User: The target is an ImmA/IrrE family metallo-endopeptidase from Bacillus, or possibly one domain of it.

Target sequence: MNIFIVQHEKRTCMTEICGVYVISIDSRSDPFQQRCELAHELWYILIEGGNNAVMPHQWKQYQEYKANYFSYHFCIPTFMLKNLNLPADQNKAALLVADIFKVTCEFAKRRLGLYYNKIKYH

Starting 70-residue minibinder: MKELLKDLLDVYKEAKELAGDDSPEYKEWIEMLEEIASVDDDEEFSKKLVKLVKKFFKYIEEEDDEGDDQ

Predicted structure:
Amino acid sequence: MNIFIVQHEKRTCMTEICGVYVISIDSRSDPFQQRCELAHELWYILIEGGNNAVMPHQWKQYQEYKANYFSYHFCIPTFMLKNLNLPADQNKAALLVADIFKVTCEFAKRRLGLYYNKIKYH
Amino acid sequence: MKELLKDLLDVYKEAKELAGDDSPEYKEWIEMLEEIASVDDDEEFSKKLVKLVKKFFKYIEEEDDEGDDQ
């Protein structure tokens, strides 16, 4: 499997031909957005190129949800959150996480929501 | 092209320093990103990137399974 990552002044996309993948990242986006878009496209390569176990019946909404879920964990891994001394106030915690991981506060809030949901449920 | 992965590596290193964490997961991920960032050959770069992505996906699945094993 060959993956080429390029940056162009156009909308981020991924193209595949015979196991060769080209991920074109929109260079007009800020660095955080580019990381998220890269993680998003890498997810689709994983389901496509991972052993050719591709589901031809696209659950588009579910696959998009999974791609975003992967992006949250790729940018802000759980093992890195575990050892941070986060404030109890969720807004303050999101600001700290956003500053550490160089993401937006909104992205950090959503990631922390996933993290605390998992802890509370168990 | 590798610049995006180097940016992520810098973020991980800063987070590790602030957390004071020396866990095997931190070491493993940083080492994999450093290895990918140092590769000049496009074929080798692609192989290592695929390996990283598969490993990270597997790590996320294991986290979800561990939450259910309680």
């Amino acid at each position: 499997m060959n993956i080429f990552i390029v940056q162009h002044e156009k909308r981020t996309c991924m193209t595949e031909i015979c196991g060769v993948y080209v991920i074109s990242i929109d260079s007009r986006s800020d660095p955080f957005q580019q990381r998220c878009e890269l993680a998003h496209e890498l997810w689709y390569i994983l389901i496509e190129g991972g052993n050719n176990a591709v589901m031809p019946h696209q659950w588009k909404q579910y696959q998009e949800y999974k791609a975003n879920y992967f992006s949250y964990h790729f940018c802000i891994p759980t093992f890195m959150l575990k050892n941070l001394n986060l404030p109890a106030d969720q807004n303050k915690a999101a600001l700290l996480v956003a500053d550490i991981f160089k993401v937006t506060c909104e992205f950090a809030k959503r990631r922390l929501g996933l993290y605390y949901n998992k802890i509370k449920y168990h | 092209m590798k610049e995006l992965l180097k940016d992520l590596l810098d973020v991980y290193k800063e987070a590790k320093e602030l957390a004071g964490d020396d866990s095997p997961e931190y070491k493993e991920w940083i080492e994999m990103l450093e290895e990918i960032a140092s590769v000049d050959d496009d074929e080798e770069f692609s192989k290592k990137l695929v390996k990283l992505v598969k490993k990270f996906f597997k790590y996320i699945e294991e986290e979800d399974d561990e939450g259910d094993d309680q």

What is the site like?

Reply: It is largely hydrophobic, spanning the target's N-terminal strands and several helices, with polar residues such as R35, N83 and K118 alongside. The binder meets it with three helices. None of these binders has been made or tested; structures and binding effects alike are predictions.

User: After E14Y in the binder's first helix and D21R in the following loop, how well does it bind?

Reply: Probably about as well as before. Y14 rests against the target's I100, which E14 only grazes, while R21 stays beside the target's N83 but loses the aspartate's hydrogen bond. Neither mutation is kept.

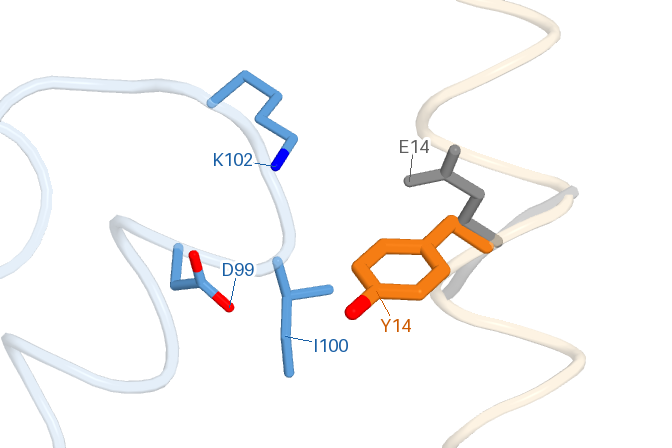
E14Y near the target's D99, I100 and K102, with the old side chain gray, the new one orange and target residues blue. The close-ups each come from a single predicted structure, whose polar contacts are dashed; a bond that most other predictions lack is treated as absent in the text.

User: What do S46Y and F56H, in the third helix, do to affinity?

Reply: They lower predicted affinity and are dropped. The binder's S46 hydrogen-bonds to the backbone of the target's I3; tyrosine loses that bond and the contact with the target's N2. H56 keeps the target's F70 and F74 but leaves H73 and P77. Either change could be responsible.

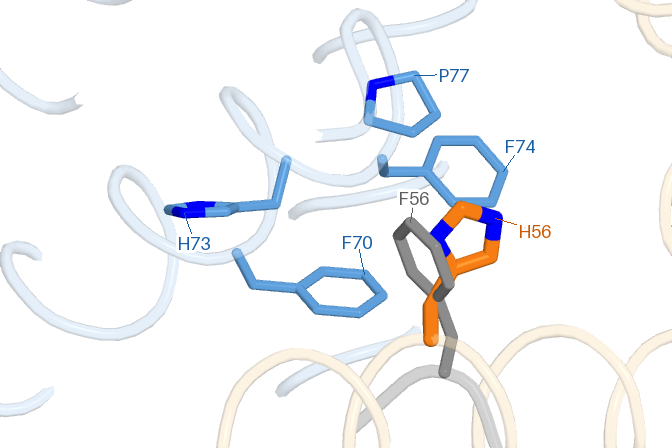
F56H with the target's F70, H73, F74 and P77.

User: Would a Y26W, F57M mutant be preferred over the starting design?

Reply: No, neither design is predicted to bind better. W26, in the second helix, covers the target's F79 and M80 as tyrosine does. M57 retains the target's W43 and L46 and adds F70. Both patches seem to tolerate other hydrophobic shapes, and the starting design stays.

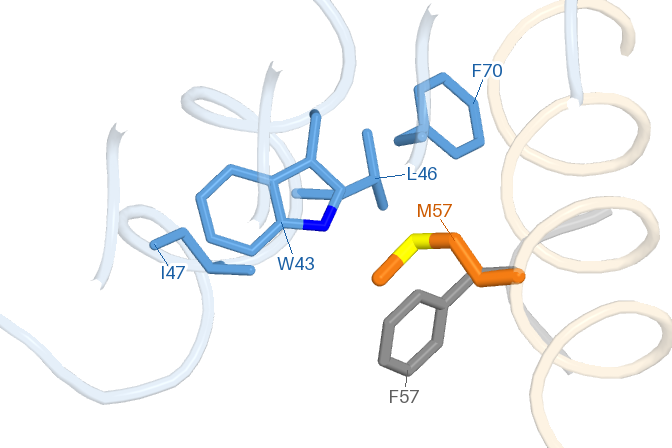
F57M with the target's W43, L46, I47 and F70.

User: How well does the binder do with D21N?

Reply: Probably much as before, so it is set aside. Asparagine preserves the hydrogen bond to the target's N83, suggesting that the charge is unnecessary. The distant salt bridge between binder E63 and target K118 disappears, for no evident reason.

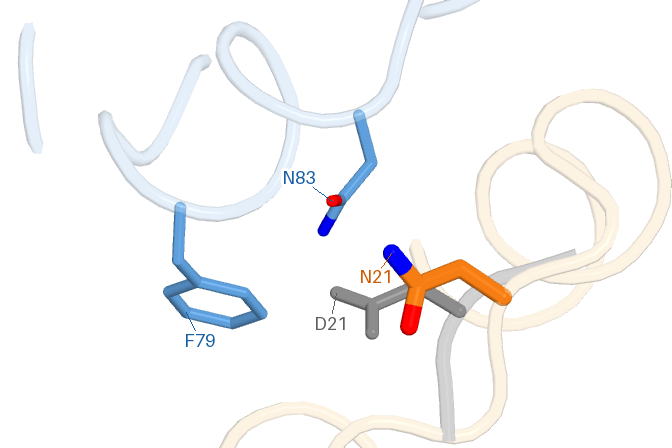
D21N near the target's F79 and N83.

User: What does L8Y, in the first helix, do to affinity?

Reply: It raises predicted affinity. Leucine lies against the target's R35 and F74. Tyrosine keeps both, reaches L38 and hydrogen-bonds to the target's backbone at R35 and A39. A ring tipped with a hydroxyl plausibly suits a hydrophobic spot with backbone groups available. This mutant becomes the best design so far.

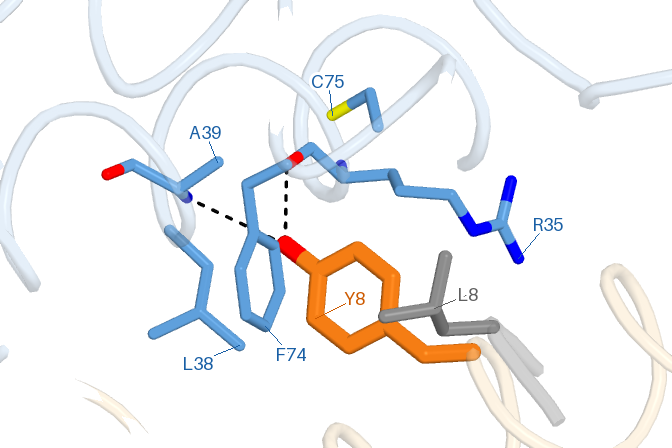
L8Y among the target's R35, L38, A39, F74 and C75.

User: Would adding Y12M and G67L be preferred?

Reply: Yes, this mutant is predicted to bind better, and both mutations carry forward. M12 keeps the target's P77, exchanges M80 for F101 and gives up tyrosine's hydrogen bond to the F74 backbone. The binder's Y8 now bonds there, releasing the target's R35 backbone. At the third helix's end, L67 lies against the target's K118, which glycine hardly reaches, and H122. Either mutation could supply the gain.

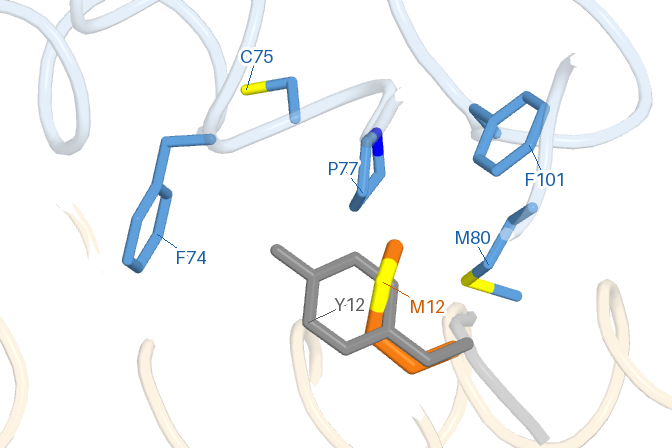
Y12M with the target's F74, C75, P77, M80 and F101.

User: After D21N on this new background, how is binding?

Reply: Probably about the same. Here D21 only brushes the target's N83, and asparagine restores a hydrogen bond. That bond appears to be worth little, and D21 stays.

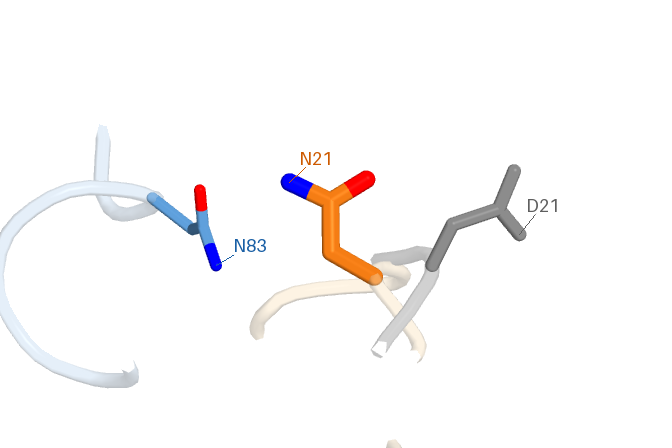
D21N beside the target's N83.

User: What do E3K and Y26H do to affinity?

Reply: Nothing meaningful in the prediction, so neither is kept. The binder's E3 has no stable partner, and lysine merely skims the target's Q7. H26 still meets the target's F79 and M80, so a smaller ring seems adequate.

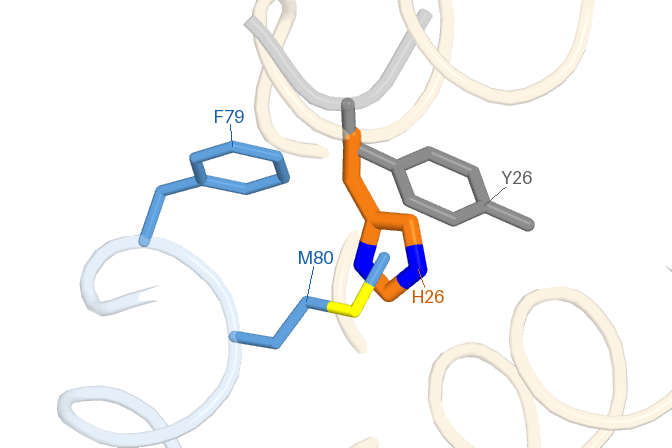
Y26H with the target's F79 and M80.

User: Would an L4Y, D64V mutant be preferred?

Reply: No, the best design so far is predicted to bind better. L4 sits against the target's Q7 and I25; tyrosine adds I5 and L38 and hydrogen-bonds to Q7 and Q34. Valine, however, forfeits D64's hydrogen bond to the target's Y69 and salt bridge with K118. That loss may outweigh the additions, though neither mutation is assessed alone.

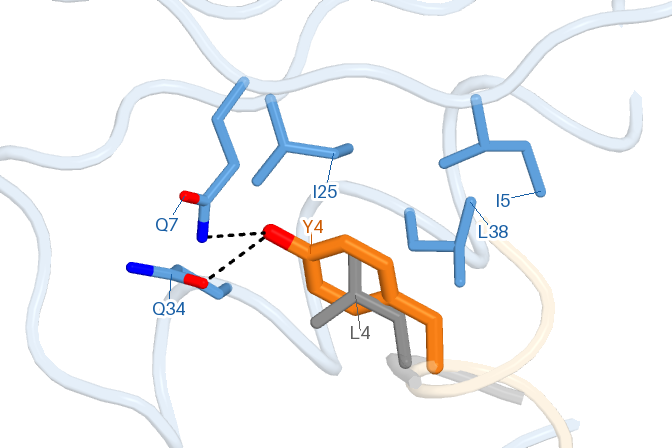
L4Y among the target's I5, Q7, I25, Q34 and L38.

User: After D42N and E63L, at opposite ends of the third helix, how well does it bind?

Reply: Probably as well as before, and neither carries forward. N42 stays against the target's F4 and adds hydrogen bonds to N2 and the I3 backbone. L63 still touches the target's T78 but loses glutamate's hydrogen bond to it and the salt bridge with K118. Gains and losses may cancel.

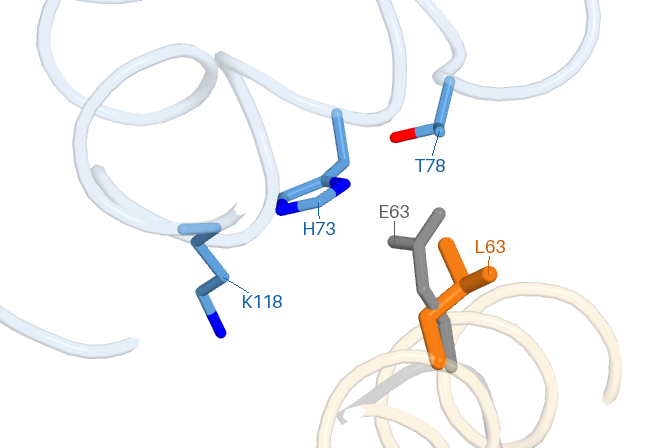
E63L near the target's H73, T78 and K118.

User: What do E43Q and L67I do to affinity?

Reply: Predicted affinity holds steady, so both are set aside. Binder position 43 hardly reaches the target's N2 with either side chain. I67 keeps the target's H122 but loses K118, suggesting that leucine's exact fit matters little.

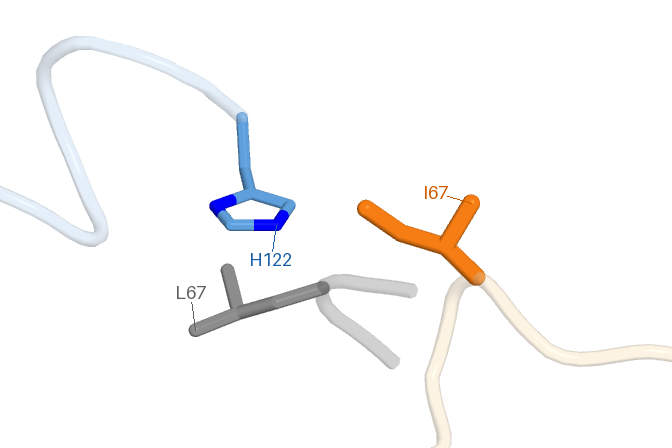
L67I beside the target's H122, with the old binder laid onto the new pose.

User: Would A15L, in the first helix, be preferred?

Reply: No, the two designs are expected to bind alike, and alanine stays. Leucine extends alanine's contact with the target's F101 to M80 and I100. Meanwhile the binder's M12 and L18 shift toward M80, leaving earlier partners, so the bulk seems mostly to redistribute packing.

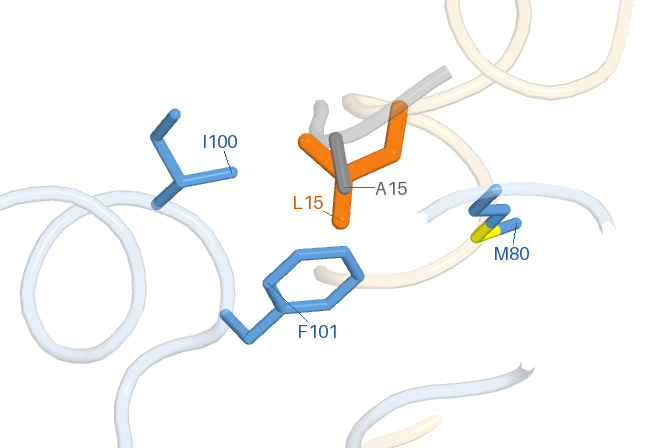
A15L with the target's M80, I100 and F101.

User: After E25K and E63K, how well does it bind?

Reply: Probably less well, and both are dropped. K25, in the second helix, largely loses glutamate's contact with the target's F79. K63 holds neither T78 nor K118 on the target. A positive charge near K118 may be less welcome than neutral leucine, but E25K could also contribute.

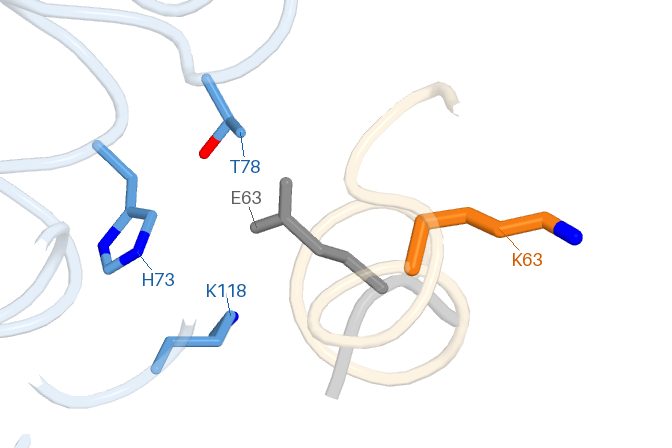
E63K near the target's H73, T78 and K118.

User: What do F56G and F57A do to affinity?

Reply: They raise predicted affinity, making this the best design so far. F56 lies against the target's F70, H73, F74 and P77, and F57 against W43 and L46; glycine and alanine retain only glancing contact. The contacts don't explain the gain. Removing both rings might let the helix settle more comfortably, but that is conjecture.

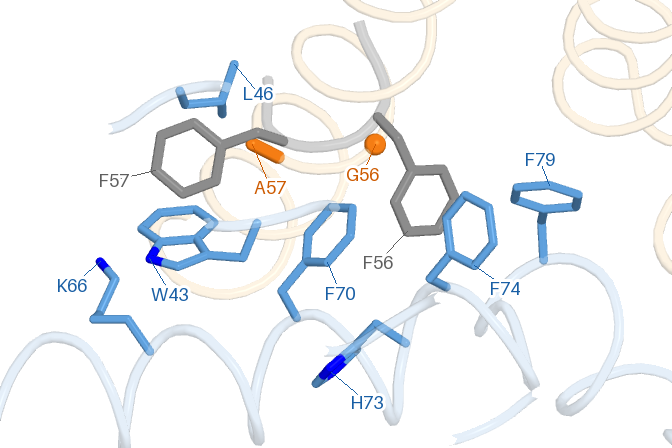
F56G and F57A with the target's W43, L46, K66, F70, H73, F74 and F79.

User: Would V11I, in the first helix, be preferred?

Reply: No, the valine version is predicted to bind better and stays. Isoleucine keeps the target's F101 and K102 and adds R35, but the binder's L5, L49 and L52 lose the target's I5, I45 and F74, respectively. The extra methylene may nudge the binder out of place.

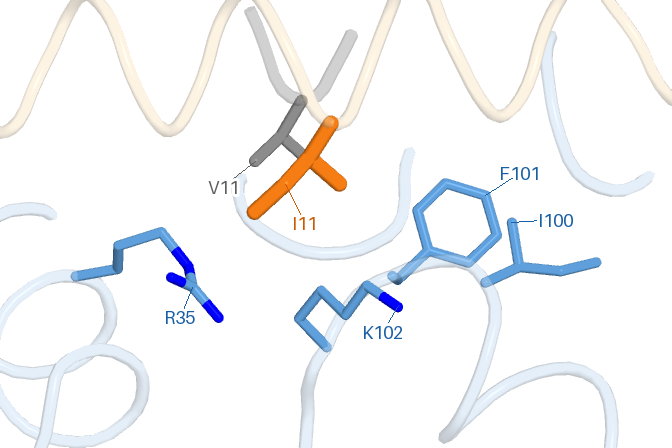
V11I with the target's R35, I100, F101 and K102.

User: After V11I together with S46D, how well does it bind?

Reply: Probably far less well than the best design so far. I11 again adds the target's R35. D46 loses serine's contact with the target's N2 and hydrogen bond to the I3 backbone, and the binder's D42 leaves the target's F4. Since V11I alone costs less, S46D appears to add harm, perhaps because a carboxylate suits this strand edge poorly. Neither is kept.

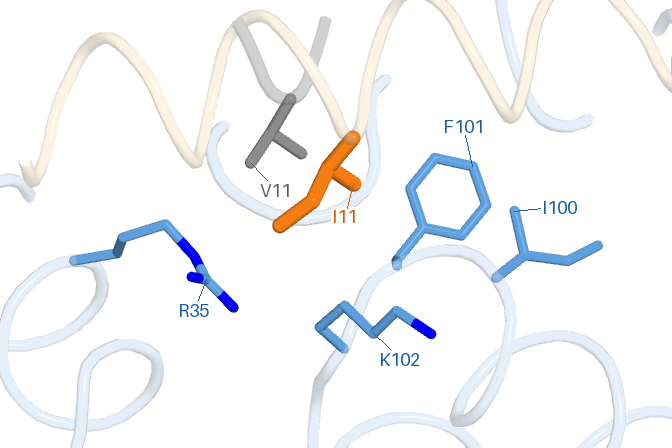
V11I in the double mutant, with the target's R35, I100, F101 and K102.

User: Which design is best overall?

Reply: The one carrying L8Y, Y12M, F56G, F57A and G67L. It is predicted to bind far better than the start, with a confidently modelled interface.

Final sequence: MKELLKDYLDVMKEAKELAGDDSPEYKEWIEMLEEIASVDDDEEFSKKLVKLVKKGAKYIEEEDDELDDQ

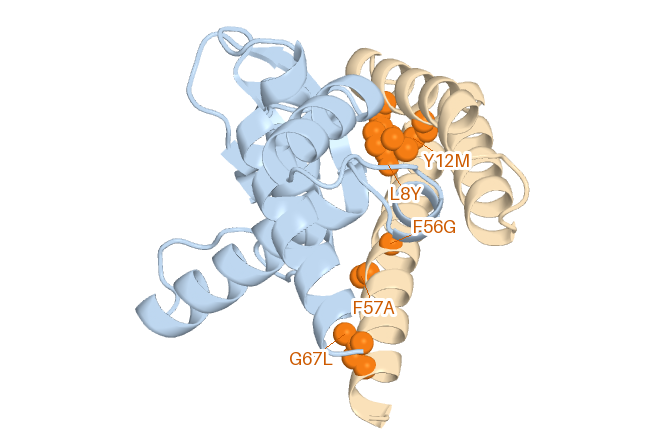
The final complex, with the target pale blue, the binder pale orange and side chains that differ from the start as orange spheres.

User: What does this target want from a binder?

Reply: In the first helix, the predictions favor tyrosine at 8, reaching the target's R35, F74 and nearby backbone, and valine at 11 against F101 and K102. They also favor methionine at 12, by the target's P77 and F101, paired with leucine at 67, by K118 and H122. In the second helix, binder rings at 26 and 29 cover the target's F79, with latitude at 26.

Along the third helix, the favored design has serine at 46 bonding to the target's I3 backbone, and aliphatic residues at 49, 52, 53 and 60 facing the patch around the target's L42, F70 and F74. Small residues at 56 and 57 are favored as a pair. Acids at 63 and 64 complement the target's K118, T78 and Y69, although leucine at 63 is tolerated alongside D42N.

The predictions argue against isoleucine at 11 and aspartate at 46. Tyrosine at 46, lysine at 63 and valine at 64 are also suspect, though each appears only with another mutation. Additional contacts alone do not reliably improve predicted binding.